Side-chain preferences of an antibody Fv modelled against prebacteriocin

The target was prebacteriocin from Lactobacillales: MKTRDEKVKAMMDQISTAYSDPDVKKSADAKKILLDSAKELEKSEDVDLVSTRLCKKIATYCFSHPKEPLRALVVLHDQVKHYAVKYDTTALTAMLAGTVWF

The starting antibody Fv, made of VH and VL, was: VH: EVQLVQSGAEVKKPGSSVKVSCKASGYTGSLQVISWVRQAPGQGLEWMGEILIRNGVAYYAQKFQGRVTITADESTSTAYMELSSLRSEDTAVYYCARLDVDDDFLAYWGQGTLVTVSS VL: NFMLTQPHSVSESPGKTVTISCTRSSGSIGSSPVQWYQQRPGSAPTTVIYRNDKRPSGVPDRFSGSIDSSSNSASLTISGLKTEDEADYYCQSDDDSVLELVFGGGTKLTVL

The predicted pose of the binder on its target:
Amino acid sequence: MKTRDEKVKAMMDQISTAYSDPDVKKSADAKKILLDSAKELEKSEDVDLVSTRLCKKIATYCFSHPKEPLRALVVLHDQVKHYAVKYDTTALTAMLAGTVWF
Amino acid sequence: EVQLVQSGAEVKKPGSSVKVSCKASGYTGSLQVISWVRQAPGQGLEWMGEILIRNGVAYYAQKFQGRVTITADESTSTAYMELSSLRSEDTAVYYCARLDVDDDFLAYWGQGTLVTVSS
Amino acid sequence: NFMLTQPHSVSESPGKTVTISCTRSSGSIGSSPVQWYQQRPGSAPTTVIYRNDKRPSGVPDRFSGSIDSSSNSASLTISGLKTEDEADYYCQSDDDSVLELVFGGGTKLTVL
Repeated sequence: MKTRDEKVKAMMDQISTAYSDPDVKKSADAKKILLDSAKELEKSEDVDLVSTRLCKKIATYCFSHPKEPLRALVVLHDQVKHYAVKYDTTALTAMLAGTVWF
Repeated sequence: EVQLVQSGAEVKKPGSSVKVSCKASGYTGSLQVISWVRQAPGQGLEWMGEILIRNGVAYYAQKFQGRVTITADESTSTAYMELSSLRSEDTAVYYCARLDVDDDFLAYWGQGTLVTVSS
Repeated sequence: NFMLTQPHSVSESPGKTVTISCTRSSGSIGSSPVQWYQQRPGSAPTTVIYRNDKRPSGVPDRFSGSIDSSSNSASLTISGLKTEDEADYYCQSDDDSVLELVFGGGTKLTVL
């Protein structure tokens, strides 16, 4: 069981790992998603709210890029989704399994 | 206020190594990127590489791949650049610069570190 | 992989306007934002333009930047030249194909 401070640190480390990914570095949209989430987390330390918003932004990015979602963002989504108490992962999970395309 | 303070000038022999430090102070968010840029006397600016301080992930210009190592110590907000197998052509001022991650430009520069490689 | 080419030197009289060009050798100038750095003798560079045409706080509005897709170039324009503008000027852009920052060769501005 992690304290709030431990969750904030872990989530910040996970965001930093995604930010350093070479494919993320080539995407201005992906970099902005991660930068905004890092700033929100630093300021509020509200892991539930920030992870909820981050997961939604990642899902929006992946639906906007259905043939080539950034894998570093998918990994980040999986790492932080348990902090997002009200976030529903059903649609993104189905998309990544390759069974639902629009 | 963001400041970058670098280690002092060094005189080195060919074939040796040099390690320059760059301490960042002031506001430092979690996504702090430090670049290293060098300038030989009378010459232009040349990008060497960068590092994200928090996780130590570095990228290098192809020209320096294999000779340069960039490292970081998050606890002190310090980046290090080590250049090995020094030649006289490596005589230069070595700058660190902090990226403005919002706007993607080198916003803050250290004072520079003169490294002289004498034969 | 591309290069950024600048004139070696430019000169102009105080009060006049000068333009420094920065031409990209391959790929579009518009594919990555262009920065401009000023370096006075003995000093570290400072930013005068970022993201093609934006000024950091404290940089006078007589400094302006632009890009031109037809000539595949960026330009730094300095109006109302002052003697303190005498410096070296570097353009810079990113090569995202190899994740490198590319600097132009630099332009020495002389204010006569």

The site was largely helical, with a nonpolar patch around target Tyr19 and Leu35 bordered by charged residues. VH supplied most of the contacts, while CDR-L3 of VL met the stretch from target Pro22 to Lys26. Numbering runs sequentially along each chain rather than by an antibody scheme. All structures and binding effects were computed, and only experiments could confirm them. Each mutant was compared with the parent sequence, meaning the best design up to that point.

The first mutant changed VH Glu50 to Met in CDR-H2, and it ranked far worse. The glutamate had formed a salt bridge with target Lys25, which neutral methionine cannot do. No reliable pose emerged for the mutant, so the lost charge pair was a likely explanation that could not be checked structurally.

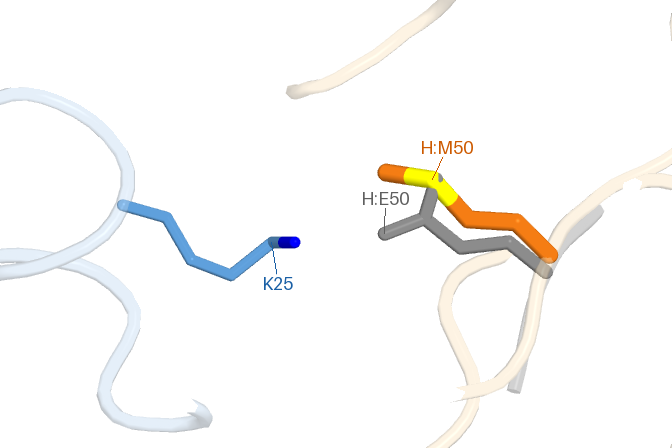
VH Glu50 to Met is overlaid on the parent pose beside target Lys25, with the old side chain gray, the new one orange and the target residue blue. In every panel, a dashed line is a polar contact in that particular model; some don't hold up in repeat predictions, and the text doesn't count them.

Next came VH Arg54 to Lys in CDR-H2 with VH Val101 to Ile in CDR-H3, a pair predicted to diminish binding greatly. Arginine had rested against target Met12 and Ser16 and paired with Asp13, while valine had touched target Leu35. Both substitutions kept the chemical class but altered shape. The mutant could not be placed with confidence, and neither substitution could be blamed alone.

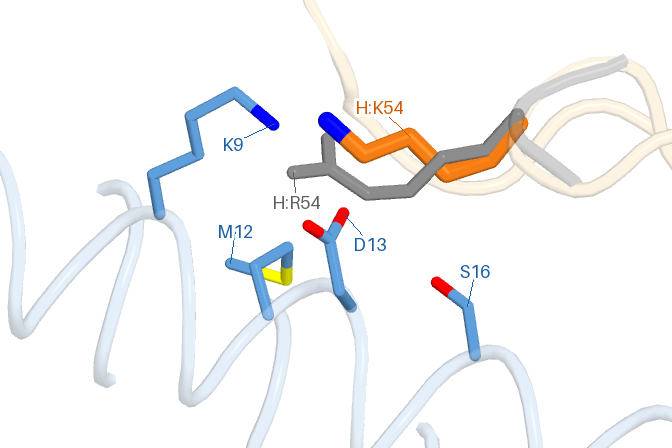
VH Arg54 to Lys is overlaid on the parent pose near target Lys9, Met12, Asp13 and Ser16.

Changing VH Gly29 to Ser in CDR-H1 and VH Leu52 to Asn in CDR-H2 left the ranking about the same. Serine, like glycine, only grazed target Glu42. Asparagine traded leucine's packing against target Ser16 for hydrogen bonds to Ser16 and Ser20. Elsewhere, new packing on target Ile15 and Tyr19 came with losses that included the salt bridge to target Lys31. Gains and losses may have cancelled, and the parent sequence stayed.

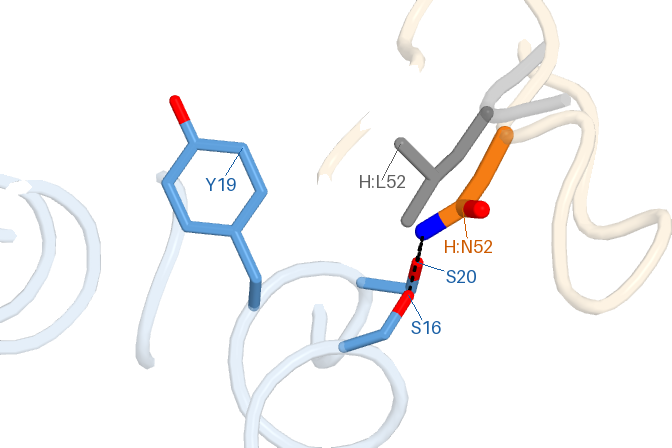
VH Leu52 to Asn is shown with target Ser16, Tyr19 and Ser20.

VH Ser30 to Ala, in CDR-H1, was predicted to boost binding. Serine had touched target Met12 and made hydrogen bonds to Glu42, whereas alanine kept only the Met12 contact. A small nonpolar group may have suited the methionine better, and exposed hydrogen bonds often add little because water competes for them. This mutant became the parent sequence.

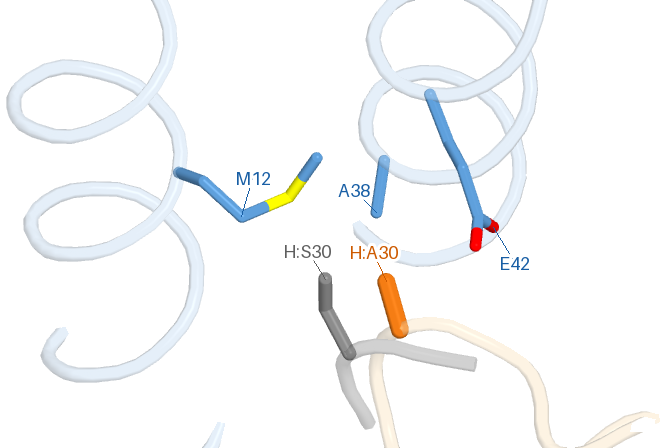
VH Ser30 to Ala is shown with target Met12, Ala38 and Glu42.

VH Val57 to Asn in CDR-H2, together with VL Leu99 to Val in CDR-L3, made little difference to predicted binding. Asparagine kept the contact with target Ser20 and added a hydrogen bond, but VH Asn55 lost its bond to the backbone of target Ser16. The shorter VL side chain touched target Pro22 and Lys25 in place of Pro22 and Lys26. It looked like an even exchange, and neither substitution was kept.

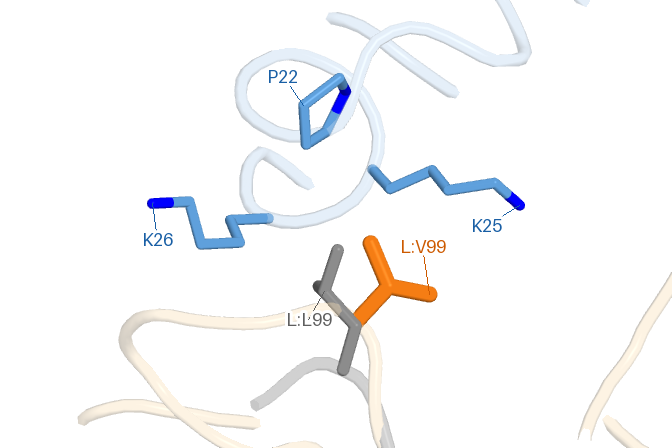
VL Leu99 to Val appears beside target Pro22, Lys25 and Lys26.

The mutant with VH Leu31 to Phe in CDR-H1 and VH Arg54 to Trp was a far poorer predicted binder. Leucine had nestled among target Ser16, Tyr19, Leu35 and Ala38, and arginine had paired with target Asp13. Crowding by the rings or loss of the salt bridge could have been responsible, but there was no dependable pose to settle it.

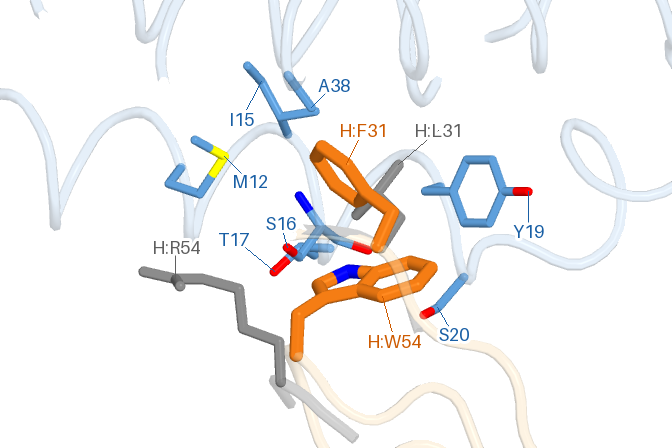
VH Leu31 to Phe and Arg54 to Trp are overlaid on the parent pose near target residues including Met12, Ser16, Tyr19 and Ala38.

VH Asp104 to Tyr, in CDR-H3, was predicted to bind much more weakly. Aspartate had formed a salt bridge with target Lys31. Tyrosine lay against target Lys31, Lys32 and Leu35 and hydrogen-bonded to the Lys32 backbone. The broader contact apparently could not replace a negative charge beside these lysines.

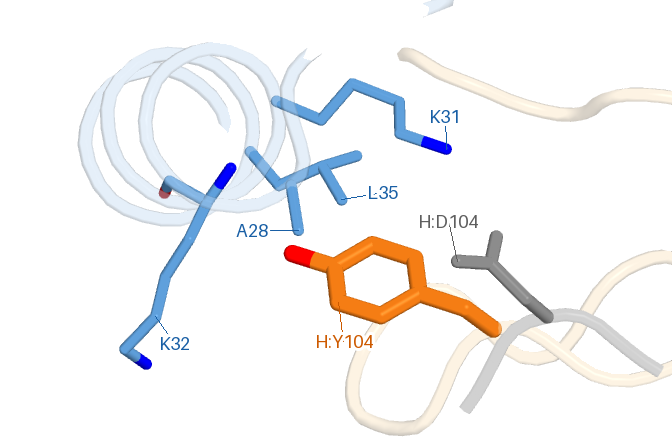
VH Asp104 to Tyr is shown with target Ala28, Lys31, Lys32 and Leu35.

Combining VH Gly29 to Arg with VH Tyr59 to Trp in CDR-H2 gave a mutant that ranked worse. Where glycine had made almost no contact, arginine brought its positive charge against target Lys39. Tyrosine had bonded to the backbone of target Ser20 and leaned on Lys25, while tryptophan merely brushed target Pro22. Repulsion, lost contacts or both could have contributed.

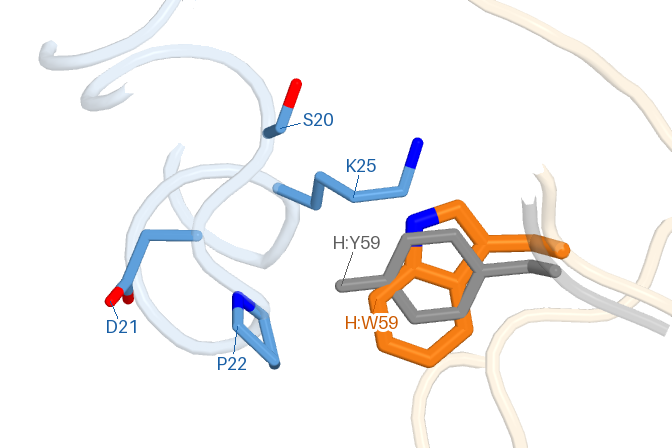
VH Tyr59 to Trp appears with target Ser20, Asp21, Pro22 and Lys25.

On its own, VH Val101 to Ile was predicted to diminish binding. Both side chains sat against target Leu35, so the contacts did not explain the difference.

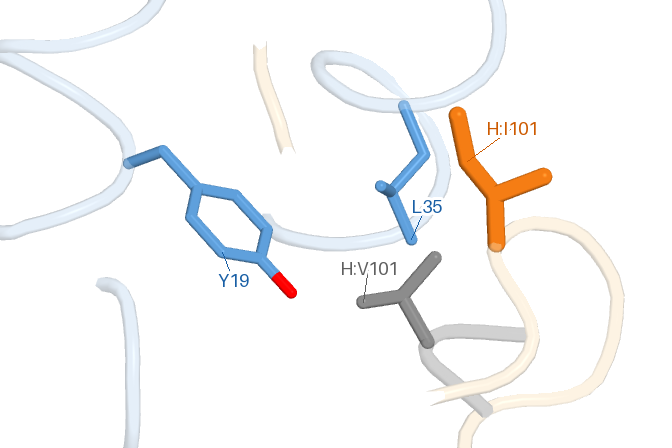
VH Val101 to Ile is shown beside target Tyr19 and Leu35.

VH Val57 to Tyr ranked far worse. The ring touched target Ser20, just as valine had, and found no new partner. It may have been too bulky for a position where valine and asparagine had fitted, though the contacts gave no clear cause.

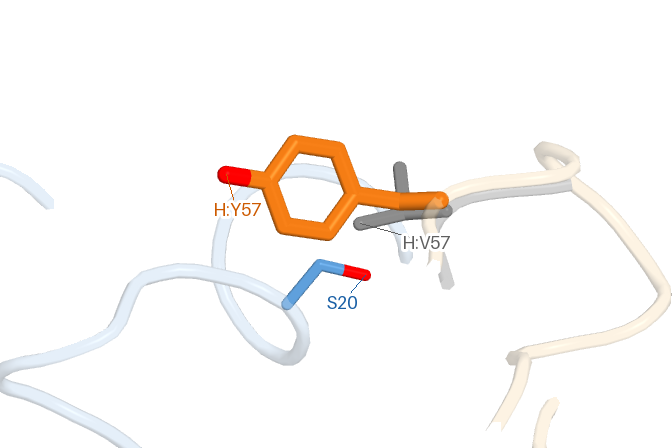
VH Val57 to Tyr is shown beside target Ser20.

VL Asp96 to Ile, in CDR-L3, gave a better predicted binder. Old and new side chains alike scarcely reached target Lys26, so no salt bridge was sacrificed, but the contacts left the gain unexplained. The substitution joined VH Ala30 in the parent sequence.

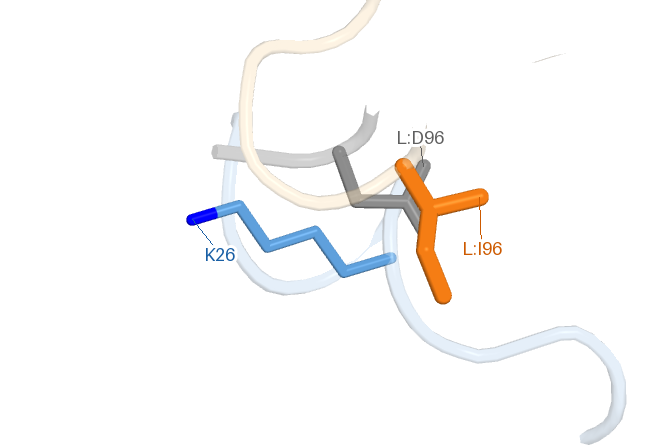
VL Asp96 to Ile appears next to target Lys26.

With VH Val101 to Leu and VH Asp104 to Glu, the Fv was predicted to bind more tightly. Leucine kept valine's contact with target Leu35 and also reached Tyr19, perhaps because it branches farther from the backbone than valine or isoleucine. Glutamate preserved the salt bridge to target Lys31, although VH Asp102 now lay near the like charge of target Asp36. Both substitutions were carried forward, with their separate contributions unknown.

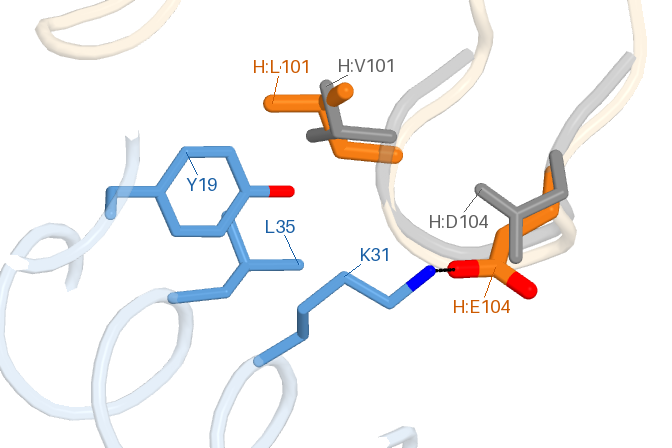
VH Val101 to Leu and Asp104 to Glu are shown with target Tyr19, Lys31 and Leu35.

VH Glu50 to Ala was predicted to diminish binding sharply. It removed the salt-bridge partner of target Lys25 and yielded no trustworthy pose. Since a long and a short neutral side chain had fared alike, the carboxylate was probably what mattered.

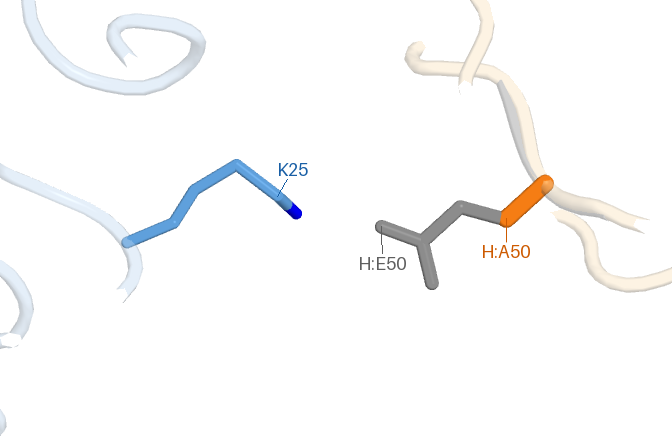
VH Glu50 to Ala is overlaid on the parent pose beside target Lys25.

VH Asp102 to Glu, in CDR-H3, ranked about level with the parent sequence. The longer acid kept the salt bridge to target Lys39, added one to Lys32 and touched Leu35, while remaining close to Asp36. The cost of ordering a more flexible side chain may have offset the additions, and it was not adopted.

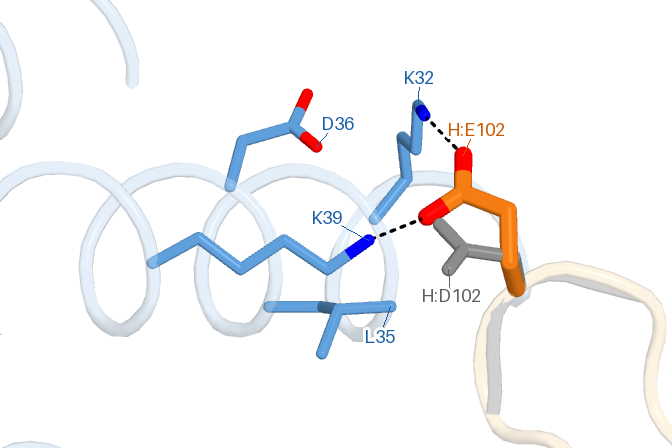
VH Asp102 to Glu appears among target Lys32, Leu35, Asp36 and Lys39.

VH Arg54 to Tyr with VH Leu101 to Val produced a poorer predicted binder. Tyrosine lay along target Met12, Asp13 and Ser16, but offered Asp13 a hydrogen bond in place of a salt bridge. Valine no longer reached target Tyr19, and VH Leu52 lost contact with target Ser16. Any of these losses could have contributed, and the parent sequence was retained.

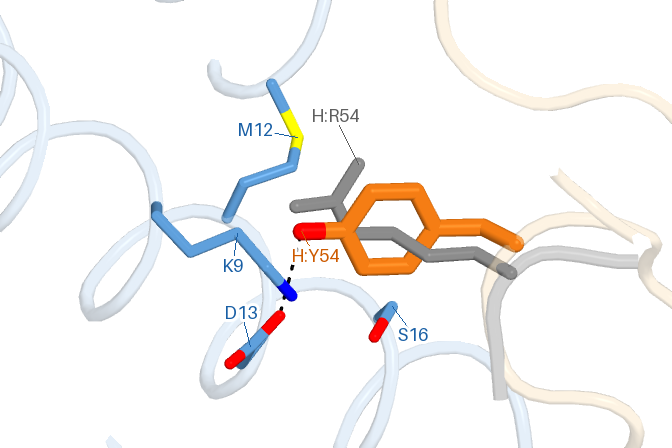
VH Arg54 to Tyr is shown with target Lys9, Met12, Asp13 and Ser16.

The best design of the series carried VH Ser30 to Ala, Val101 to Leu and Asp104 to Glu, plus VL Asp96 to Ile. It ranked far better than the start, and its interface was modelled with confidence.

Its sequence was: VH: EVQLVQSGAEVKKPGSSVKVSCKASGYTGALQVISWVRQAPGQGLEWMGEILIRNGVAYYAQKFQGRVTITADESTSTAYMELSSLRSEDTAVYYCARLDLDDEFLAYWGQGTLVTVSS VL: NFMLTQPHSVSESPGKTVTISCTRSSGSIGSSPVQWYQQRPGSAPTTVIYRNDKRPSGVPDRFSGSIDSSSNSASLTISGLKTEDEADYYCQSDDISVLELVFGGGTKLTVL

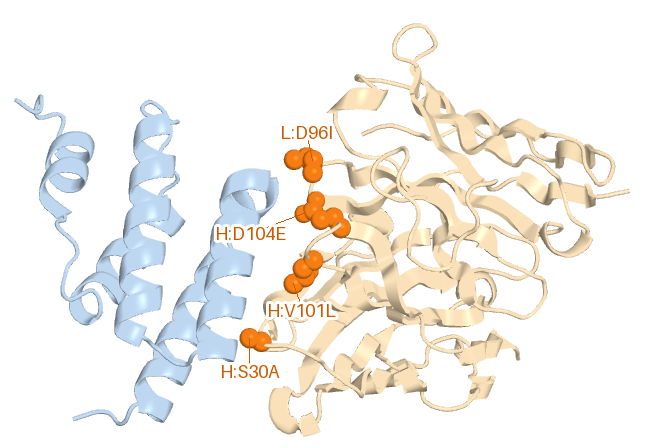
The whole final complex is shown with the target pale blue, the binder pale orange and the side chains that differ from the start as orange spheres.

The predictions favored a binder with an aliphatic center and matched charges around it. VH Leu31 and Leu101 covered target Tyr19 and Leu35, and a small nonpolar VH Ala30 sat against target Met12. Around them, the preferred designs had VH Glu50 facing target Lys25, an acid at VH 104 facing target Lys31, and either acid at VH 102 facing target Lys39. They also kept VH Arg54 at target Asp13 and VH Tyr59 at target Ser20, although these, like VH Leu31, were only altered alongside other positions. Near target Lys26, isoleucine was preferred to aspartate at VL 96.

The predictions argued against neutralizing VH 50 or 104, against isoleucine at VH 101 and tyrosine at VH 57, and more tentatively against new or larger rings at VH 31, 54 and 59 or a positive charge beside target Lys39. On this surface, keeping the charge pairs and fitting side-chain shape appeared to matter more than adding contacts.